The starting design was an antibody Fv modelled against a nucleotidyltransferase from Verrucomicrobiaceae, with both chains gathered around one target helix and the loop leading into it. Any structure or effect on binding described here is a computational prediction, and none was measured.

Target sequence: MSKRELVRLHREAILEAARSLGAERIRLFGSVARGDDDDHSDVDFIVKMHPEMDVFDLVDLKDRLQTILGCPVDVLTEHPWMRERLRLAIEEAAVEP

Starting design: VH: QVQLVQSGAEVKKPGSSVKVSCKASGGSFSDSTISWVRQAPGQGLEWMGRILPSYGKTNYAQKFQGRVTITADKSTSTAYMELSSLRSEDTAVYYCARRLLGDPDSSESRTYWGQGTLVTVSS VL: DIQMTQSPSSVSASVGDRVTITCRASQGIYSFLAWYQQTPGKAPKLLIYAASYLASGVPSRFSGSGSGTDFTLTISSLQPEDFATYYCQQKGSLSLTFGPGTKVDIK

Structure prediction before any mutation:
């Protein structure tokens, strides 16, 4: 099963995990989103955090997503201090789970 | 209507333990983080640790590692902080604090504090 | 643990004054910083979260700025109810740390 198919299978669990920790939005990006992934690729998510979220919330979300998917996951954040170039690149490439 | 109510003041002897309770009402207990903060008389705030009740995950400040145990009982919506091997310098007001997230459209702060519990350690 | 410092340790000020308090982290914490106000005998009250976001019910005379290691809390026009101790807290590591506090006293 491809990692994109694995994400689709668990879409509701992913969205609920993000919402329960206060994330405003969660999207898939990186090689899995583009369809370039191999067996060694992490599943990359970009999360729009509620301003009150902290580093514990990111660690907890990463752990939950890894449990849901059964594979390595990376979580990046959208935040107000993010460099504009990075933000635009994410908006171009990110997709809904 | 979110409220945190802590157990009453305690007087303890050196070498004993204390267990302070923090009962939460309002919002989903499992979707919140409970932290414990203490303040010695005339001193600043000191973070002790936290628990995520949904699966009991804890983190402790290094200073308290080995002496503090934070637990949660989901059936009663109550968090507990136990501090062992008490010494006079542990005399402080102990606060629980709860952070709730779950409405990304709200700008309202979702951090709430208990009323504090004075623990006095003396012979 | 990330060490936090605050400056000044205390300040004497009059109603109407602009008060500026700084907080410095020993390591970068992005904008994972909160400011709290505490009056004697009461639990702390959240003023600012994520370095610059005003908590609900907090007057607009309070503002926060900064990122990385250097942060500032500003009270644009001090009011009688603002005489209190102010604490920063970093939330950028798995061991949250408070600053030592800044006491704002009536002059």
């Amino acid at each position: 099963m491809s990692k994109r198919e694995l994400v689709r299978l668990h879409r509701e669990a992913i969205l609920e995990a993000a919402r329960s920790l206060g994330a405003e939005r969660i999207r898939l990006f990186g090689s899995v989103a583009r369809g370039d992934d191999d067996d060694h690729s992490d599943v990359d998510f970009i999360v729009k955090m509620h301003p009150e979220m902290d580093v514990f919330d990111l660690v907890d979300l990463k752990d939950r997503l890894q449990t849901i998917l059964g594979c390595p996951v990376d979580v990046l954040t959208e935040h107000p201090w993010m460099r504009e170039r990075l933000r635009l690149a994410i908006e171009e490439a990110a997709v809904e789970p | 209507q979110v409220q945190l109510v802590q157990s009453g003041a305690e007087v303890k002897k050196p070498g004993s333990s204390v267990k302070v309770s923090c009962k939460a009402s309002g919002g989903s207990f499992s979707d919140s983080t409970i932290s414990w903060v203490r303040q010695a008389p005339g001193q600043g705030l000191e973070w002790m640790g936290r628990i995520l009740p949904s699966y009991g995950k804890t983190n402790y400040a290094q200073k308290f590692q080995g002496r503090v145990t934070i637990t949660a009982d989901k059936s009663t919506s109550t968090a507990y902080m136990e501090l062992s091997s008490l010494r006079s310098e542990d005399t402080a007001v102990y606060y629980c604090a709860r952070r709730l997230l779950g409405d990304p459209d709200s700008s309202e702060s979702r951090t709430y504090w208990g009323q504090g519990t004075l623990v006095t350690v003396s012979s | 643990d990330i060490q936090m410092t605050q400056s000044p340790s205390s300040v004497s000020a009059s109603v109407g004054d602009r008060v500026t308090i700084t907080c410095r982290a020993s390591q970068g914490i992005y904008s994972f910083l909160a400011w709290y106000q505490q009056t004697p005998g009461k639990a702390p009250k959240l003023l600012i979260y994520a370095a610059s976001y005003l908590a609900s019910g907090v007057p607009s005379r309070f503002s926060g700025s900064g990122s990385g290691t250097d942060f500032t809390l500003t009270i644009s026009s001090l009011q009688p109810e603002d005489f209190a101790t102010y604490y920063c807290q970093q939330k950028g590591s798995l061991s949250l740390t408070f600053g030592p506090g800044t006491k704002v006293d009536i002059k």

Residues are numbered sequentially along each chain, not by an antibody numbering scheme. The target's F56, near the start of the helix, sat among heavy-chain W47, R50 and N59 and light-chain L94 and L96. Acidic residues along that helix met basic heavy-chain side chains: R99 paired with D57, R50 with D60, and K57 with D60 and D63. The target loop from M49 to D54 lay against CDR-H3 and light-chain F32, Y49, A50, Y53 and K91, while light-chain Y30 and S31 touched the target's W81. Each variant was built on the best design so far, which I call the template.

Heavy-chain G102->Q and R110->Y with light-chain S93->M yielded a binder predicted to grip the target less firmly than the template. In CDR-H3, G102 had only brushed the target's R19 and G22, and R110 had made a backbone hydrogen bond to E52. S93, in CDR-L3, had grazed V55. The variant could not be placed with confidence, so its new contacts are unknown. Larger side chains may have crowded the two small positions, and tyrosine removed a positive charge near a glutamate, but these effects cannot be separated. The starting design remained the template.

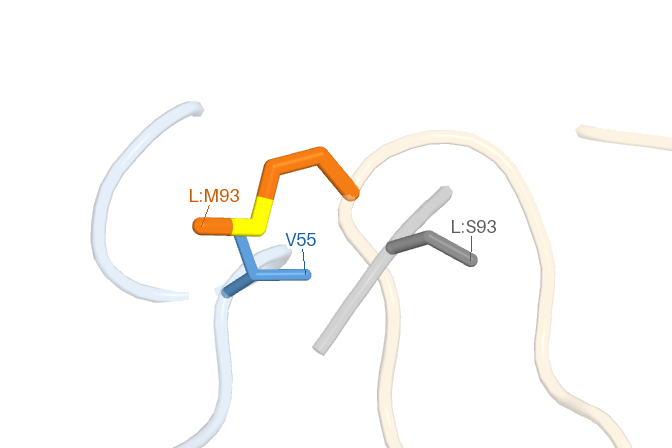
Light-chain S93->M beside target V55, with the variant laid onto the earlier pose; in the close-ups the old side chain is gray, the new one orange and the target's residues blue. These views use one predicted model apiece and draw its polar contacts as dashes; the discussion ignores those that don't recur across predictions.

When heavy-chain R110->E and light-chain Y30->A and L96->Y were applied, the prediction was that contact with the target should weaken. Again no reliable pose emerged. Glutamate put a negative charge at a position that had bonded to the target's E52, alanine removed the CDR-L1 ring that had rested on W81, and tyrosine brought a hydroxyl to where leucine had packed against F56. Charge repulsion is a reasonable suspect, though it was not tested alone. None of the three was kept.

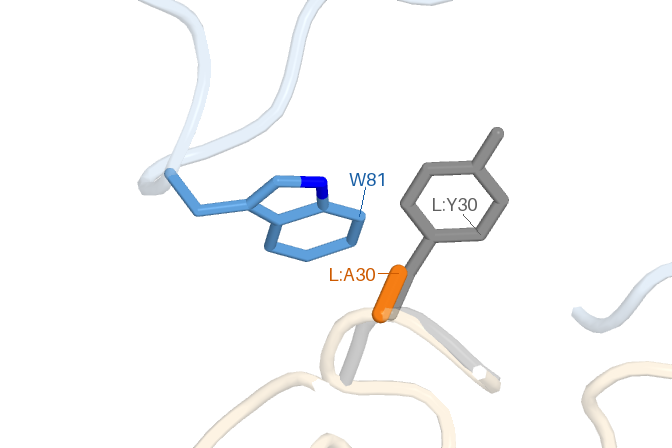
Light-chain Y30->A beside target W81, with the variant laid onto the earlier pose.

Heavy-chain L101->N with light-chain Y30->F and L96->F came out better than the template in predicted binding. In CDR-H3, L101 had touched the target's L21 and E52, whereas asparagine kept only L21. F30 lay on W81 as the tyrosine had, so that contact did not need the hydroxyl. In CDR-L3, the contact at position 96 moved from F56 to D54. Elsewhere, heavy-chain R99 gained a salt bridge to D54, and heavy-chain S106 lost its backbone hydrogen bond to H50. The larger ring and the added charge pair may have seated the start of the helix better, but no single substitution can take the credit. All three went into the template.

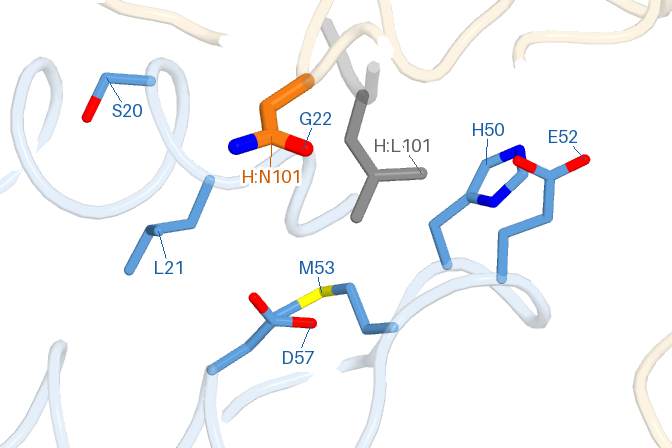
Heavy-chain L101->N with target S20, L21, G22, H50, E52, M53 and D57.

Heavy-chain S107->D with light-chain F30->D and Y53->R probably made a better binder, going by the prediction. Position 107, in CDR-H3, had no lasting contact with the target as either serine or aspartate. D30 gave up the packing on W81, and in CDR-L2, R53 only skimmed P51 and P80 where the tyrosine had packed on P51. Light-chain F32 also lost touch with M49. These contacts do not explain the gain, though they suggest that a ring against W81 was dispensable. This variant became the template.

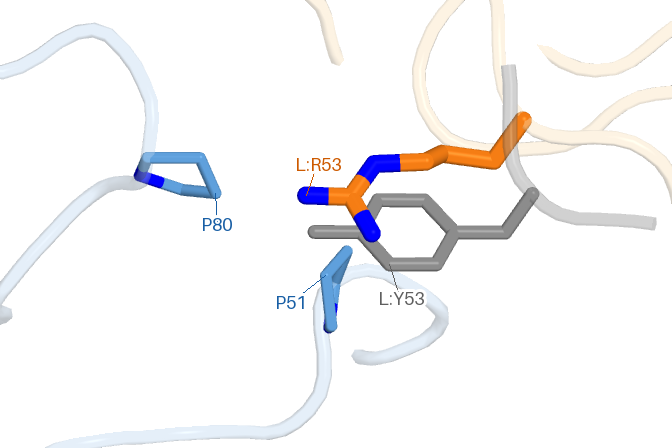
Light-chain Y53->R with target P51 and P80.

With heavy-chain K57->H in place, the binder appeared in the model to underperform the template by a wide margin. This CDR-H2 lysine had formed salt bridges with the target's D60 and D63, which lie about one helical turn apart. Histidine is shorter and mostly uncharged at neutral pH, so it would be poorly suited to bridging them, and the variant had no dependable pose. As the only substitution, it gave good evidence that a long, positive side chain mattered here. K57 stayed.

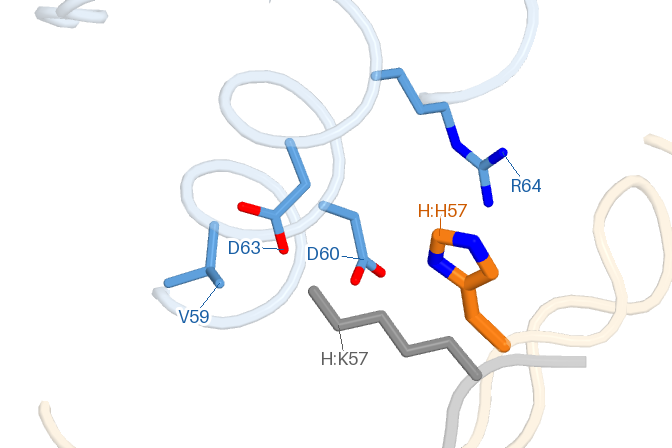
Heavy-chain K57->H with target V59, D60, D63 and R64.

When it came to heavy-chain R99->Q with light-chain F32->R and L94->G, predicted binding got much worse. R99, at the base of CDR-H3, had paired with the target's D54 and D57 and hydrogen-bonded to the backbone of E52. Glutamine can donate hydrogen bonds but cannot supply the charge. F32 had packed on D54 and L94 on F56, so the variant also lost an aromatic face and part of the wall around the target's phenylalanine. Any of these losses might explain why it found no settled position, and the template was unchanged.

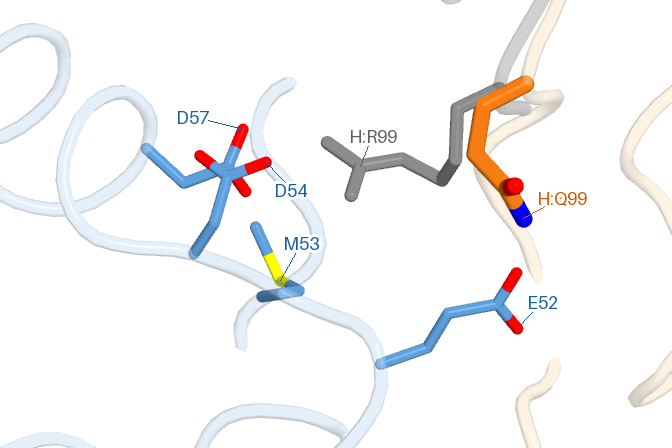
Heavy-chain R99->Q with target E52, M53, D54 and D57, with the variant laid onto the earlier pose.

Light-chain Y49->D yielded a binder expected to hold the target far less firmly than the template. This framework tyrosine, just before CDR-L2, had lain against the target's H50, P51 and E52. Aspartate still reached P51 and E52 but lost H50. New contacts elsewhere did not compensate: heavy-chain R99 packed on E52, light-chain S31 hydrogen-bonded to W81, and light-chain F32 regained M49. The likely trouble was trading a broad ring, well suited to packing on proline, for a small negative group next to a glutamate. The tyrosine was retained.

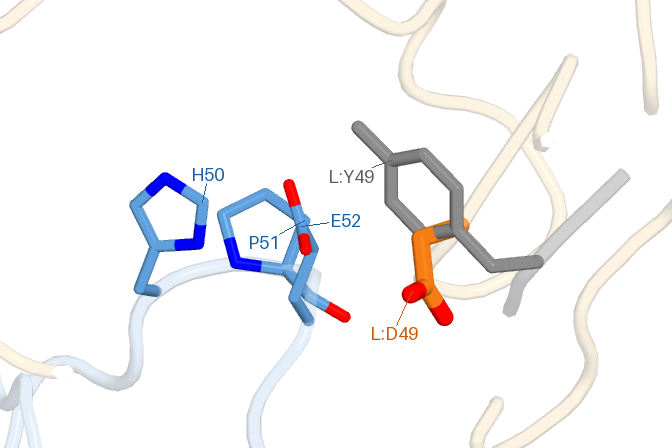
Light-chain Y49->D with target H50, P51 and E52.

When light-chain S93->N was applied, the modelled hold on the target weakened sharply. Serine had made only glancing contact with the target's V55 and F56, yet asparagine left the complex without a credible pose. So light a contact does not account for the size of the effect. There may have been little room beside the helix, or serine may have helped shape CDR-L3. Either would also fit the earlier variant carrying methionine here. S93 was kept.

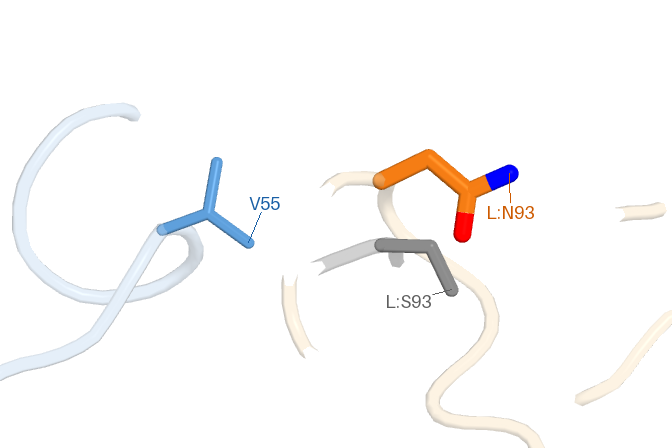
Light-chain S93->N beside target V55.

Heavy-chain L52->P with light-chain S31->A and S93->G compared unfavorably with the template in predicted binding. In CDR-H2, L52 had packed on the target's L21 and D60, while proline only grazed D60. A31 lost the serine's contact with W81, and G93 brushed V55 and F56 much as before. Within the heavy chain, R50 gained a salt bridge to D57 and Y55 came to rest on D60, but W47 left F56, Y55 lost its hydrogen bond to R64, and K57 lost its pairing with D60. That pattern suggests proline disturbed CDR-H2, although the other substitutions could have contributed. The variant was set aside.

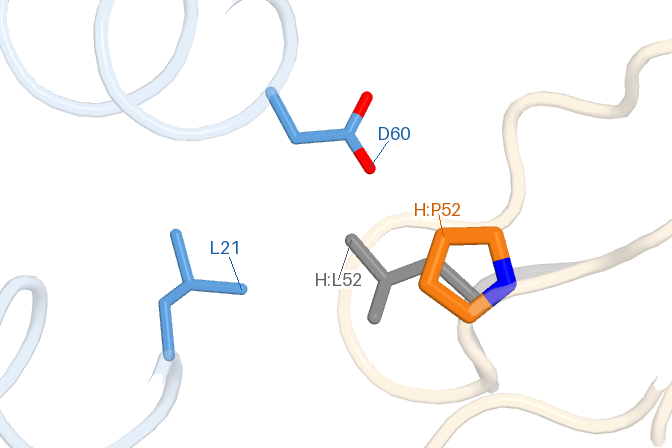
Heavy-chain L52->P with target L21 and D60.

Heavy-chain N59->W with light-chain L94->F and F96->I was, by the prediction, probably a much worse binder. All three positions bordered the target's F56, and all still touched it afterwards. F94 reached V55 and V59 as well, while I96 lost the contact with D54. Heavy-chain R50 picked up salt bridges to D54 and D57, but heavy-chain L52 came off L21 and light-chain K91 lost its backbone-to-backbone hydrogen bond with V55. My reading is that the reshaped pocket held the helix in a less favorable position despite the new contacts. Nothing was carried forward.

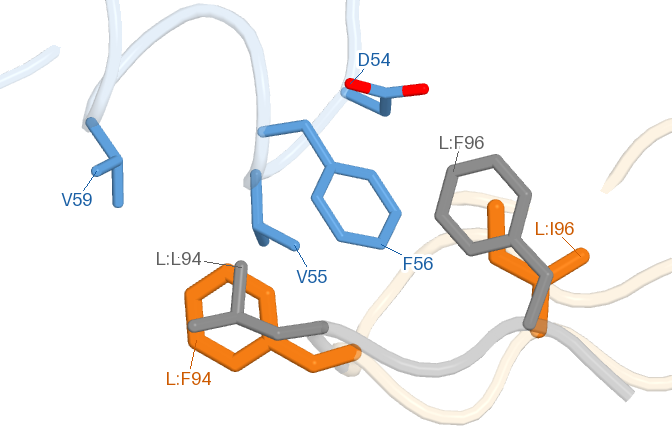
Light-chain L94->F and F96->I with target D54, V55, F56 and V59.

With heavy-chain N101->L in place, the binder appeared to outbind the template in the prediction. This restored the original residue. Both side chains packed on the target's L21, but leucine offers a wholly nonpolar partner, whereas an amide there may give up water without finding a hydrogen bond. Nearby, heavy-chain P104 gained packing on K48 and M49 and heavy-chain R99 on E52, while heavy-chain Y55 lost its hydrogen bond to R64. The result suggests that the earlier variant containing L101->N had owed its gain to the light-chain substitutions. Leucine went back into the template.

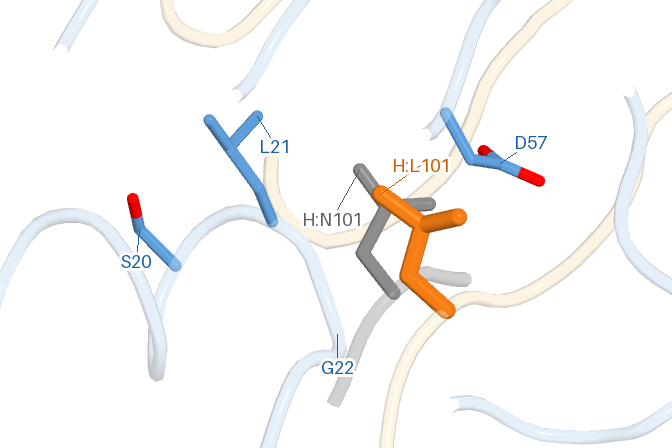
Heavy-chain N101->L with target S20, L21, G22 and D57.

As for light-chain G92->E, computed binding to the target got far worse. This CDR-L3 glycine had lain just within reach of the target's V55, next to the backbone bond made by light-chain K91, and the variant gave no trustworthy pose. Glutamate could have crowded the helix, been repelled by the nearby D54, or prevented a backbone shape that glycine adopts easily. The glycine stayed.

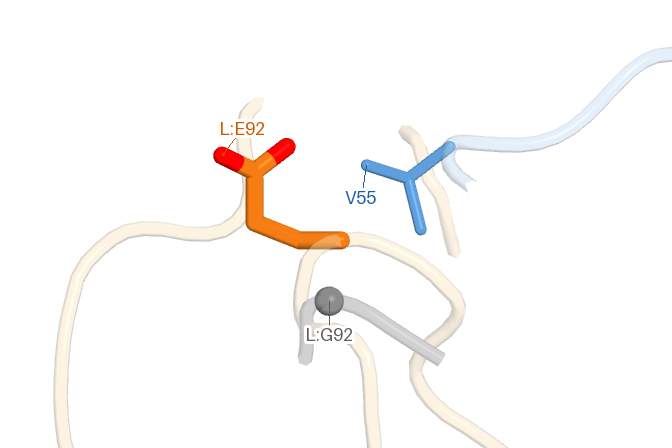
Light-chain G92->E beside target V55.

Heavy-chain N59->V and T111->R with light-chain F96->K yielded a binder with a much weaker predicted grip than the template. N59 had packed on the target's F56, T111 in CDR-H3 had hydrogen-bonded to E52, and F96 had packed on D54 and F56. Arginine and lysine might look like good partners for those acidic residues, but no convincing pose was found. Lysine may have been costly to bury beside F56, and arginine may have been too long to replace the threonine's bond. The template was left as it was.

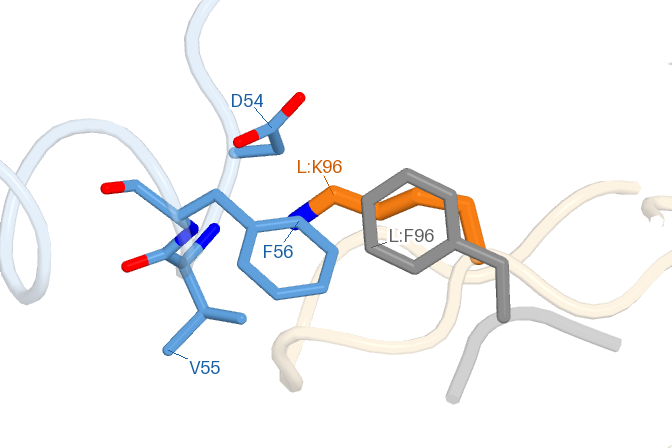
Light-chain F96->K with target D54, V55 and F56, with the variant laid onto the earlier pose.

When heavy-chain R50->K, R99->Y and G102->I were applied, binding was expected to weaken greatly. R50 had both packed on the target's F56 and paired with D60, and lysine keeps that charge without arginine's flat guanidinium group. Tyrosine removed the charge with which R99 had engaged D54 and D57, and isoleucine added bulk where G102 had skimmed G22. The pose was too uncertain to show new contacts. The outcome agreed with the earlier variants that altered R99 or G102, though each of those also had other substitutions. All three were discarded.

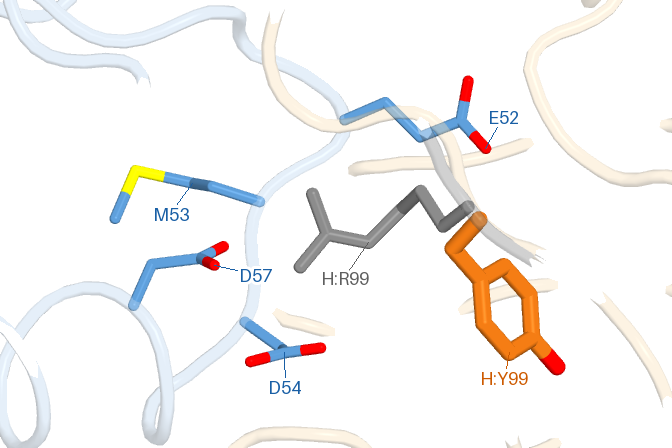
Heavy-chain R99->Y with target E52, M53, D54 and D57, with the variant laid onto the earlier pose.

Heavy-chain S106->Y and R110->H with light-chain F96->M fell far below the template in predicted binding. In the template, S106 made a backbone hydrogen bond to the target's H50, R110 packed on H50 and E52, and F96 lay against D54 and F56. The variant could not be positioned reliably. Tyrosine may have crowded CDR-H3, histidine lacks arginine's reach and steady charge, and methionine is hydrophobic but has no rigid ring. Which mattered most is unknown, and none was adopted.

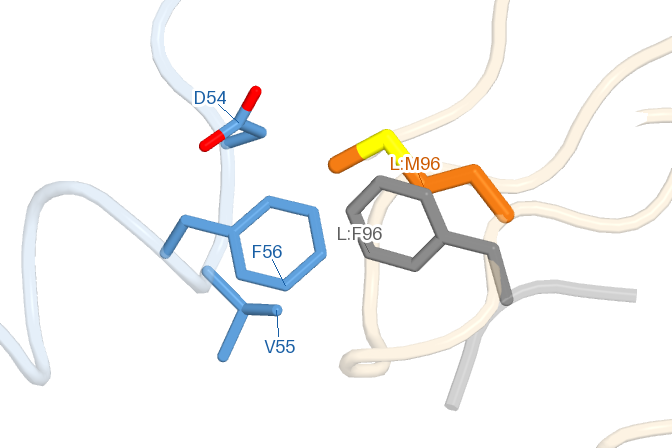
Light-chain F96->M with target D54, V55 and F56, with the variant laid onto the earlier pose.

The best design overall was the template left by the N101->L variant. It differed from the start by heavy-chain S107->D and light-chain Y30->D, Y53->R and L96->F. Its predicted binding was far better than that of the starting design, although the modelled interface carried only moderate confidence.

Final design: VH: QVQLVQSGAEVKKPGSSVKVSCKASGGSFSDSTISWVRQAPGQGLEWMGRILPSYGKTNYAQKFQGRVTITADKSTSTAYMELSSLRSEDTAVYYCARRLLGDPDSDESRTYWGQGTLVTVSS VL: DIQMTQSPSSVSASVGDRVTITCRASQGIDSFLAWYQQTPGKAPKLLIYAASRLASGVPSRFSGSGSGTDFTLTISSLQPEDFATYYCQQKGSLSFTFGPGTKVDIK

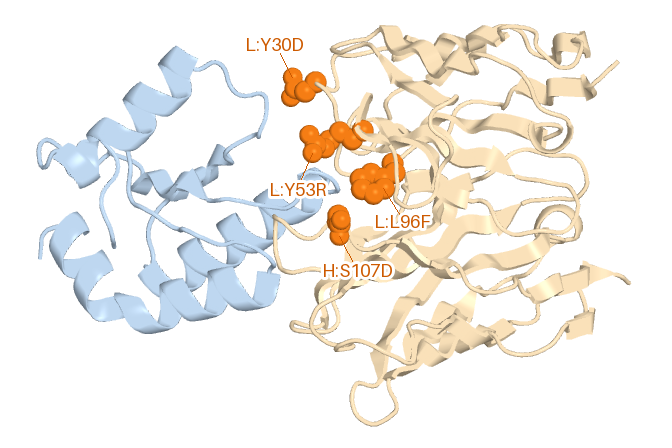
The whole final complex, with the target pale blue, the binder pale orange and the side chains that differ from the start as orange spheres.

For this target, the predictions favor a close-fitting pocket around F56 with positive charge alongside it. The pocket was formed by heavy-chain W47, R50 and N59 and light-chain L94 and F96. Phenylalanine was the preferred residue at light-chain 96, though it was never tested alone. The target's D54, D57, D60 and D63 were met by long, basic side chains at heavy-chain R99, R50 and K57, with the most direct evidence for K57. Single substitutions also supported an aromatic ring at light-chain Y49, against the target's H50 to E52, and a nonpolar side chain at heavy-chain L101, against L21. Packing on W81 appeared optional.

The predictions argue against enlarging light-chain G92 or S93, however lightly they seem to touch the target, and against replacing light-chain Y49 with an acidic residue. On the weaker evidence of combined substitutions, they also discourage removing the charge of heavy-chain R99 or R110, enlarging heavy-chain G102, putting proline at heavy-chain 52, and adding further bulk or a new charge to the pocket around F56.